# Mutating a minibinder against an oxidoreductase dimerisation domain protein

The target is a pyridine nucleotide-disulphide oxidoreductase dimerisation domain-containing protein.

Target sequence: MADFMARMVIRNALFLGRDKVSSLLVPWATYTAPEVAHVGLYERDLEARGIAFATYTRELADVDRAILEDDTEGFVRIHVKQGTDEILGATVVAGHAGDLISEVSVAMRAGMGLGTLASVIHPYPTTAEAIRQTGDAYNRTRLTPVVKRLFHRWLSLGQ

Starting binder: SPMSEAELARLLRALADGTLSPEDRKRVMSAFYARRKNGGMSAKEFADLISRGDFEELARRVLAQ

Predicted complex (target, then binder):
């Protein structure tokens, strides 16, 4: 446990010899049980840059595949730019967090937002459904303000 | 020689970002090997600190062991 940082595997060797892009997206993972993986910005960096963001977390204790495997220690946590579905960063704790972070990394590289990830059909049951479920949570927050505005309009028209 | 929490935090951030020099990797590894193994952070505790970007607390916990 105390050696999480010593076991952090940096894939950067593939980038150091080949890439000079200032905006390089570099995911990483630990080889521990469970694994920990991350891609993108950290919460403190977003605060320091003055970027407003929202955070969506799905606990593995609420994910059917993790429950079936009795492997519920962990979460998927995704930060999005406030007012959009743009993914700014993600942290995953799971038995295969490194594989899961790759889905988020591909989405970010392709400019795919969290709402779009929610529209992707994931096989059931998989731990990757936790990623879709964070997108469902995002979509629910978008619906609530819209429903409130439509209801207020309805009340105004009934005047 | 002892490494400060602030210096280790900086090095841990650089390790996570993939920008840590080979020389500084040796310094980080030395700090880990100088510590006795006790109970450590859970994976969730470590991940919460990572998600937050709290490399100062990570360094503090490494040095406290």
């Amino acid at each position: 446990m105390a050696d999480f940082m010593a076991r952090m595997v940096i894939r950067n060797a593939l980038f150091l010899g080949r890439d000079k892009v200032s905006s390089l997206l570099v995911p990483w993972a630990t080889y521990t049980a469970p694994e920990v993986a991350h891609v993108g910005l950290y919460e403190r960096d977003l605060e320091a840059r003055g970027i407003a963001f929202a955070t969506y977390t799905r606990e593995l204790a609420d994910v059917d595949r993790a429950i079936l495997e009795d492997d519920t220690e962990g979460f998927v946590r995704i930060h999005v730019k406030q007012g959009t579905d743009e993914i700014l960063g993600a942290t995953v704790v799971a038995g295969h967090a490194g594989d899961l972070i790759s889905e988020v990394s591909v989405a970010m590289r392709a400019g795919m937002g969290l709402g779009t990830l929610a529209s992707v059909i994931h096989p059931y049951p998989t731990t990757a459904e936790a990623i879709r479920q964070t997108g469902d949570a995002y979509n629910r927050t978008r619906l609530t303000p819209v429903v409130k505005r439509l209801f207020h309009r309805w009340l105004s028209l009934g005047q | 020689s002892p490494m400060s929490e602030a210096e280790l935090a900086r090095l841990l951030r650089a390790l996570a970002d993939g920008t840590l020099s080979p020389e500084d990797r040796k310094r980080v590894m030395s700090a880990f090997y100088a510590r006795r193994k006790n109970g450590g952070m859970s994976a969730k505790e470590f991940a919460d600190l990572i998600s937050r970007g709290d490399f100062e607390e990570l360094a503090r916990r490494v040095l406290a062991q």

Every structure here is computed, and every verdict on binding is a prediction drawn from a modeled interface rather than a measurement.

## G18S + S51A

The binder's G18 makes a backbone hydrogen bond to target N12, while S51 bonds to target E43 and H79 and rests on T91. The variant is predicted to engage the target less tightly than the starting design, which remains the incumbent, our running best. It cannot be placed reliably. Losing either the serine hydroxyl or glycine's loop flexibility could be responsible.

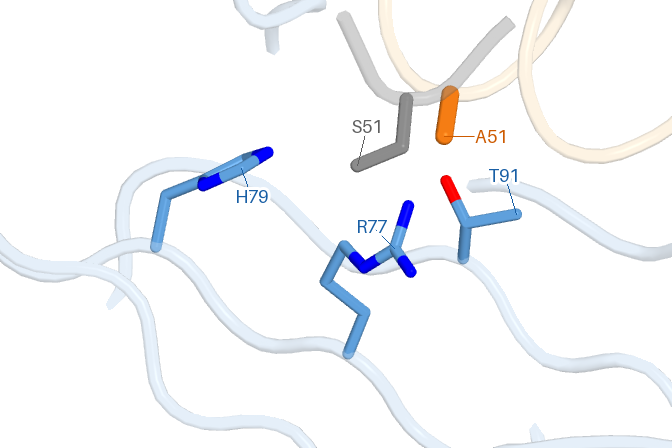
S51A near target R77, H79 and T91, with the old side chain gray, the new one orange and target residues blue. Dashes in these pictures mark polar contacts in a single prediction; the description keeps to bonds found in a majority of the models.

## A43R + I50S

In the binder's third helix, A43 sits against target F4 and P34, and I50 against W28, H38 and Y42. With both mutations, the modeled binder appears to bind far less tightly. No dependable pose emerges. Arginine may crowd a snug site, and serine gives up a greasy contact with aromatic rings.

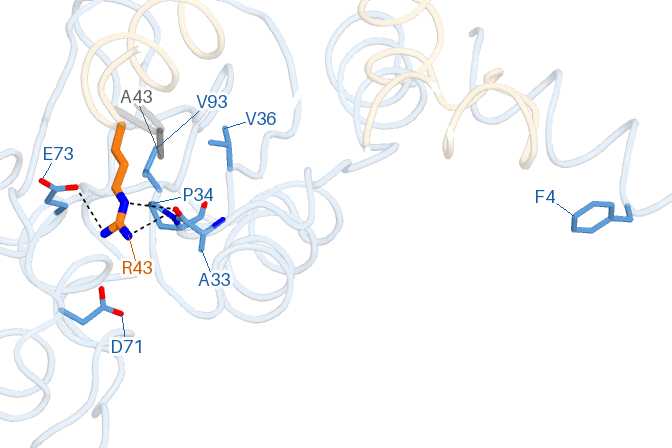
A43R among target F4, P34, V36, D71 and E73.

## F55W

F55, in the binder's fourth helix, leans on target Y42. Predicted affinity increases, and this variant becomes the incumbent. Tryptophan keeps the contact, and its broader ring probably covers the tyrosine better. The binder also repositions, giving S51 another hydrogen bond to target E43 while G18 loses target N12.

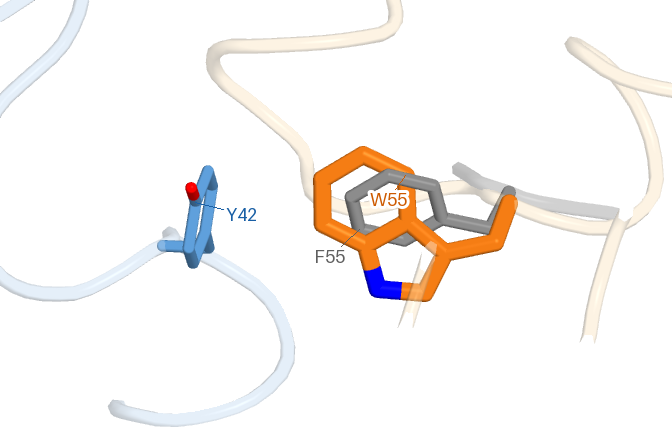
F55W beside target Y42.

## A47L + R52H

The binder's A47 nestles against target V36, F75 and V93. R52 touches target E43 and shares a backbone hydrogen bond with target R44. This variant is predicted to engage the target much less tightly than the incumbent. Its placement is uncertain. Leucine may be too large for the alanine's niche, though histidine could share the blame.

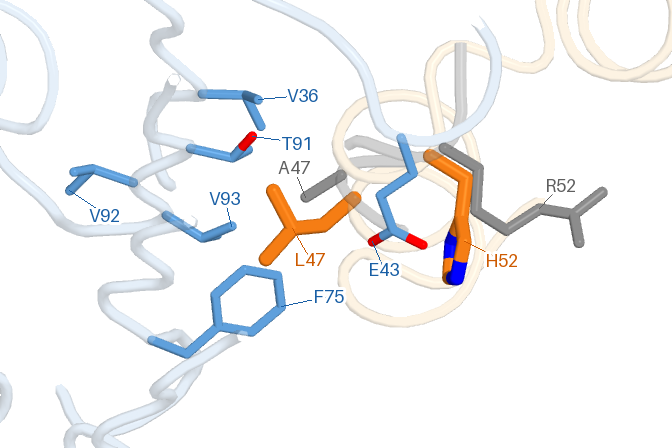
A47L + R52H laid onto the earlier pose, near target V36, E43, F75 and V93.

## R13Y + G53A

R13, in the binder's first helix, forms a salt bridge with target D45, and the loop residue G53 grazes target Y42 and R44. With these mutations, modeled binding appears far weaker. There is no trustworthy pose to inspect, but tyrosine cannot supply the charge, and alanine may strain the turn.

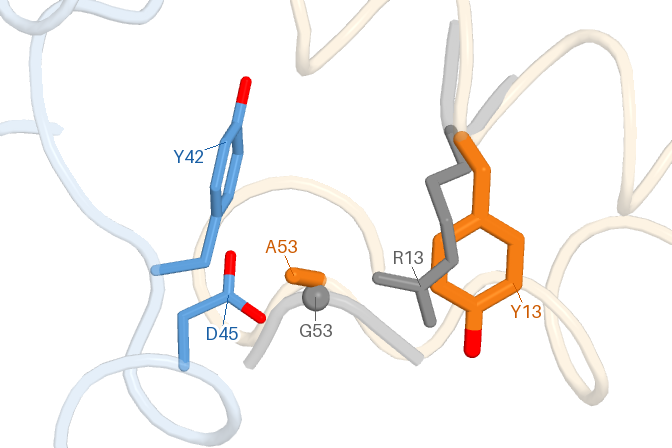
R13Y + G53A laid onto the earlier pose, near target Y42 and D45.

## K44R + A47G + D48N

The binder's K44 pairs with target E59 and lies along E73, G74 and F75. A47 occupies its hydrophobic niche, and D48 pairs with target R77. Expected affinity rises, and all three mutations carry forward.

The binder's new R44 keeps the salt bridge and adds a hydrogen bond to target E73. N48 hydrogen-bonds to target R77 and meets F75, while G47 only brushes the niche. Glycine may let the helix settle closer, but no mutation can be credited alone.

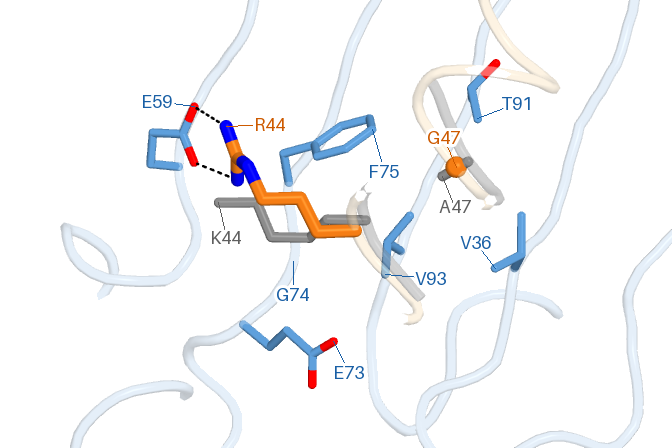
K44R and A47G near target V36, E59, E73, F75 and V93.

## R13K + F46L

The binder's R13 contacts target Y42 and D45, and F46 lies against target T30 and V36. The variant is predicted to hold the target less tightly than the incumbent. The binder moves, K13 finds no lasting partner, and L46 retains only V36. Both replacements are smaller and may simply lack the reach.

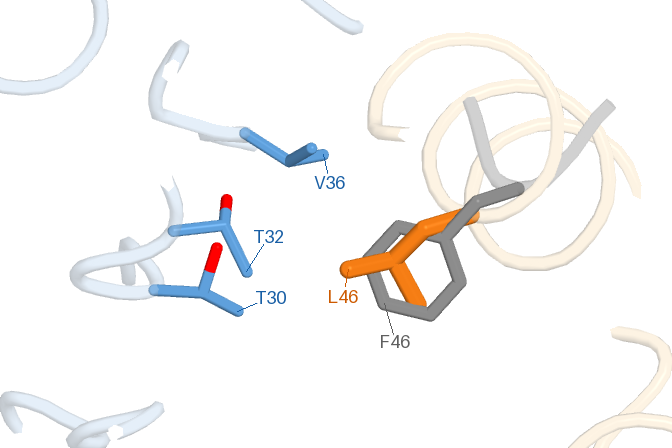
F46L near target T30, T32 and V36.

## N38A + R52A

N38, in the binder's second helix, has no persistent target contact. R52 forms salt bridges with target E43 and E47, but also lies close to the positive target R44. With both alanines, the modeled binder appears to bind more tightly and becomes the incumbent.

A38 stays clear of the target, and A52 keeps the backbone bond to target R44. In the adjusted pose, the binder's L15 and M29 reach target W28. Relief of charge repulsion may outweigh the lost salt bridges, though N38A could also contribute.

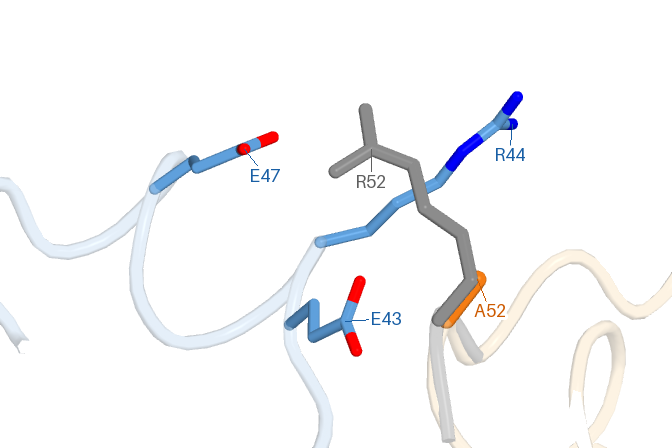
R52A near target E43, R44 and E47.

## F32Y

The binder's F32 rests on target W28 and T30. Predicted affinity is essentially maintained, and the incumbent stays. Tyrosine keeps T30 but leaves W28, and gains and losses elsewhere seem to cancel.

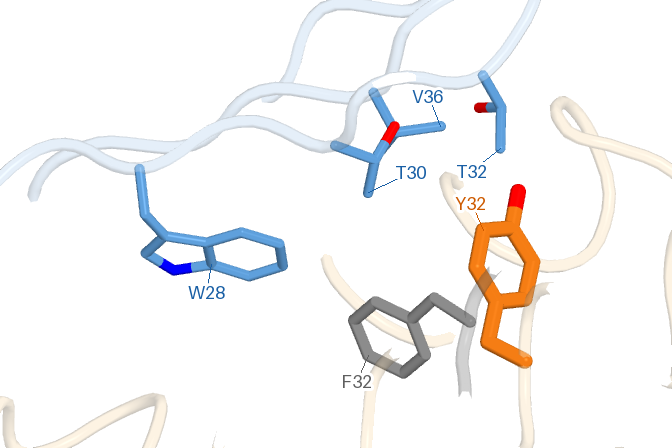
F32Y near target W28, T30, T32 and V36.

## P2N + R25K

P2, near the binder's N terminus, makes no lasting target contact, and R25 skims target W28 and A29. This variant is predicted to engage less tightly than the incumbent. Neither new residue holds the target, and the binder moves, taking L15 and M29 off target W28. That loss may matter, though its cause is unclear.

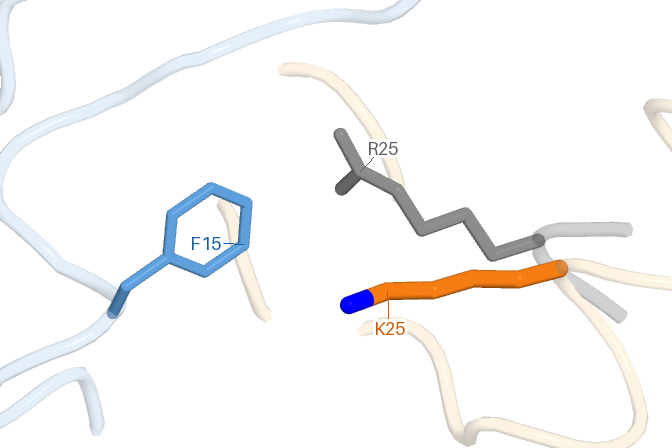
R25K with the old binder laid onto the new pose, alongside target F15.

## A43K + S51F

The binder's A43 touches target P34, while S51 hydrogen-bonds to target E43 and H79. With this pair, modeled binding appears much weaker. Yet K43 gains a salt bridge to target D71, and F51 spreads over target E43, T55, R77, H79 and T91. The serine's side-chain hydrogen bonds are gone, and the added bulk probably fits poorly despite touching more.

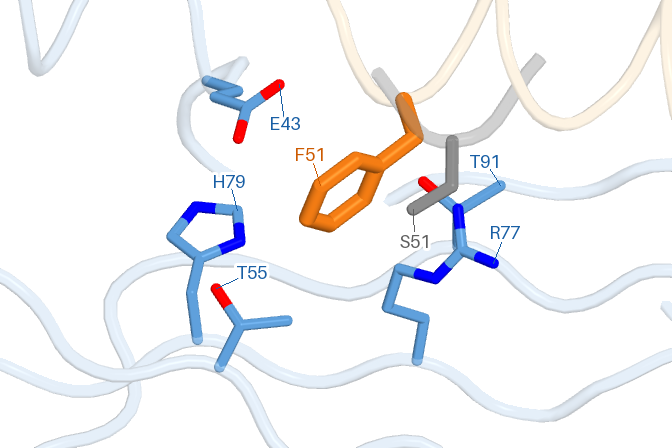
S51F among target E43, T55, R77, H79 and T91.

## L15Q + R44M

The binder's L15 lies on target W28, and its R44 pairs with target E59 and rests on F75. Predicted affinity decreases relative to the incumbent. Q15 still touches W28, and M44 lies along target E73, G74 and F75, but the salt bridge disappears. The missing charge and a more polar partner for W28 are both plausible costs.

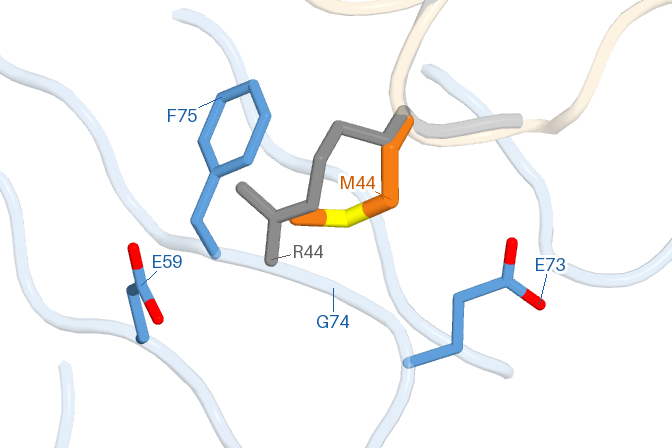
R44M near target E59, E73, G74 and F75.

## L20I + R25K + S42T

The binder's loop residues L20 and S42 have no regular target partners, and R25 only grazes target W28 and A29. The variant is predicted to engage less tightly than the incumbent. I20 and K25 stay off the target, and T42 just brushes target E73. The contacts offer no clear explanation.

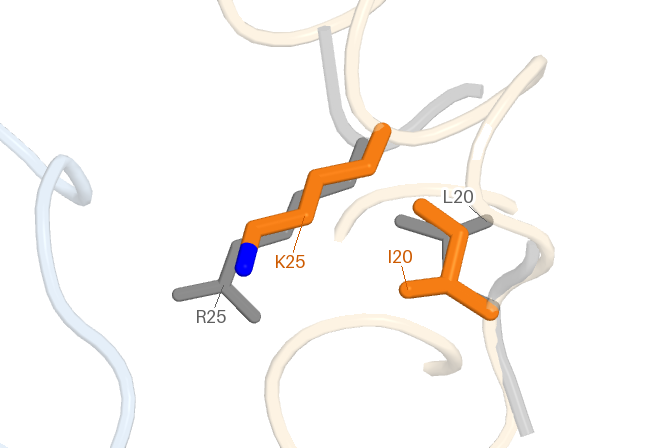
R25K and L20I with the old binder laid onto the new pose, and no target residue close enough to draw.

## L15E

This mutation replaces the binder's leucine against target W28. With glutamate there, the modeled binder appears to bind far less tightly. E15 only skims target R11 and N12, and the binder's M29 and F32 also leave W28 as it repositions. A charge seems to disrupt this hydrophobic cluster, in keeping with the earlier decline involving polar glutamine.

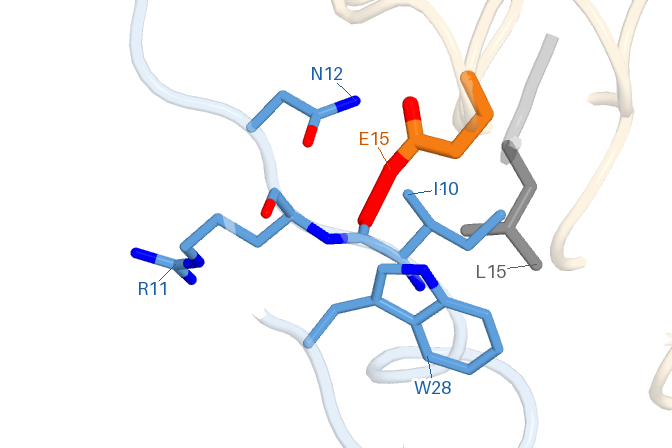
L15E near target I10, R11, N12 and W28.

## A52G

The binder's A52, at the end of the third helix, makes a backbone hydrogen bond to target R44. Expected affinity drops sharply. Glycine keeps that bond, but the binder's D54 loses its salt bridge to target R44, and E56 picks one up instead. Glycine probably loosens a helix end that alanine and arginine both support.

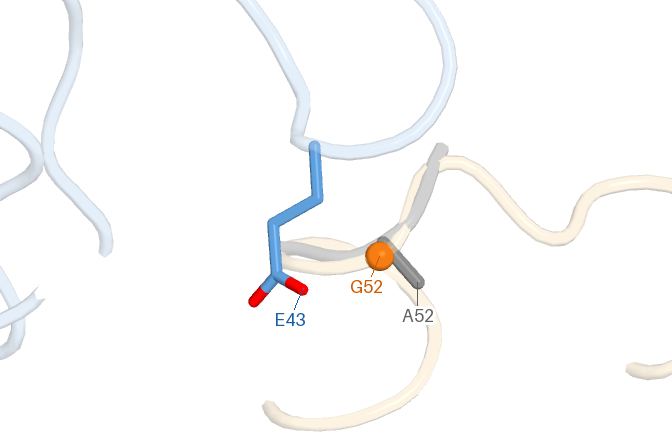
A52G beside target E43.

## Y33K + R36L

In the binder's second helix, Y33 brushes target T32, while R36 lies against T32 and hydrogen-bonds to the backbone of target A33. This variant is predicted to engage more tightly than the incumbent, and replaces it. K33 lightly touches target Y31 and T32, L36 stays against T32, and the binder's A43 and R44 gain backbone hydrogen bonds with target E73. The pair may help seat the neighboring helix, though their contributions are not separated.

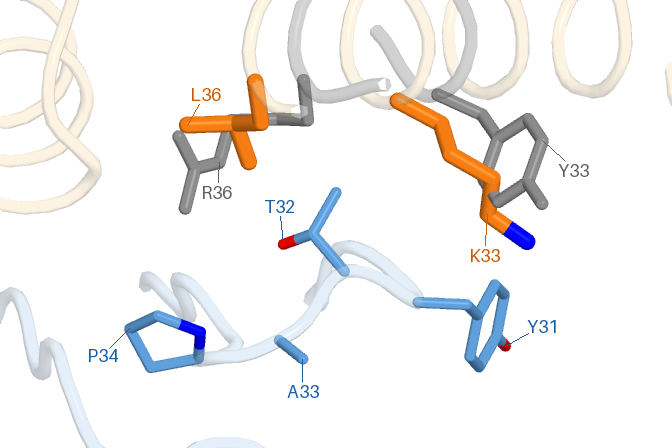
Y33K + R36L near target Y31, T32, A33 and P34.

## A14E + R25K + F32Y

The binder's A14 has no stable target contact, R25 hydrogen-bonds to the backbone of target A29, and F32 rests on target T30. With all three mutations, modeled binding appears about as tight, so the incumbent stays. E14 finds no partner, K25 loses the hydrogen bond, and Y32 touches both target T30 and T32. These small changes may offset one another.

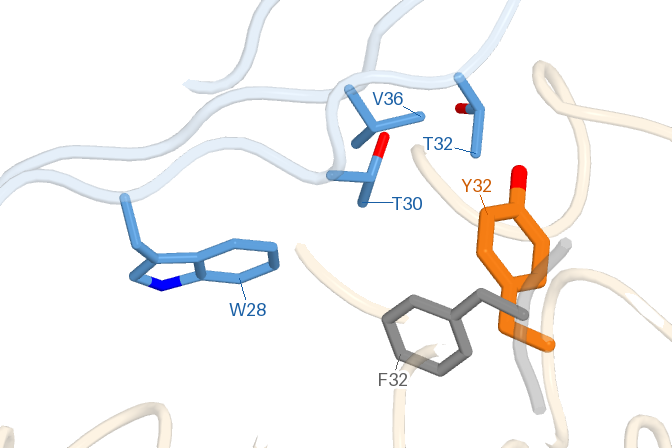
F32Y beside target W28, T30, T32 and V36.

## What this target wants

The best design is the Y33K + R36L variant, which also carries N38A, K44R, A47G, D48N, R52A and F55W. Its interface is modeled with confidence, and it is predicted to bind far more tightly than the start.

Final binder: SPMSEAELARLLRALADGTLSPEDRKRVMSAFKARLKAGGMSAREFGNLISAGDWEELARRVLAQ

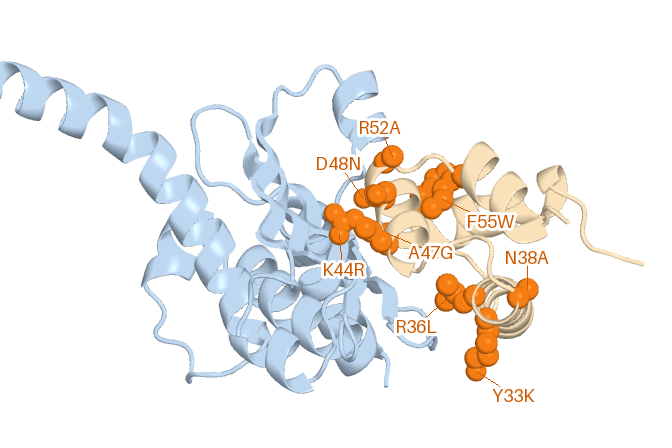
The final complex, with the target pale blue, the binder pale orange and side chains that differ from the start as orange spheres.

The predictions favor hydrophobic cover for the target's aromatics: binder L15, M29 and I50 around target W28, and A16 and tryptophan at 55 against target Y42. Along target T30 and T32, binder position 32 accepts phenylalanine or tyrosine, and leucine suits 36.

In the binder's third helix, they favor small residues at 43 and 47, arginine at 44 for target E59 and E73, asparagine at 48 for target R77, and serine at 51 for target E43. Alanine at 52 and aspartate at 54 hold target R44 through backbone and charge, respectively.

The clearest things to avoid, each tested alone, are glutamate at binder position 15 and glycine at 52. The predictions also disfavor bulk at 43, 47 or 51, shrinking F46 or I50, and replacing R13, although those warnings come from combined mutations.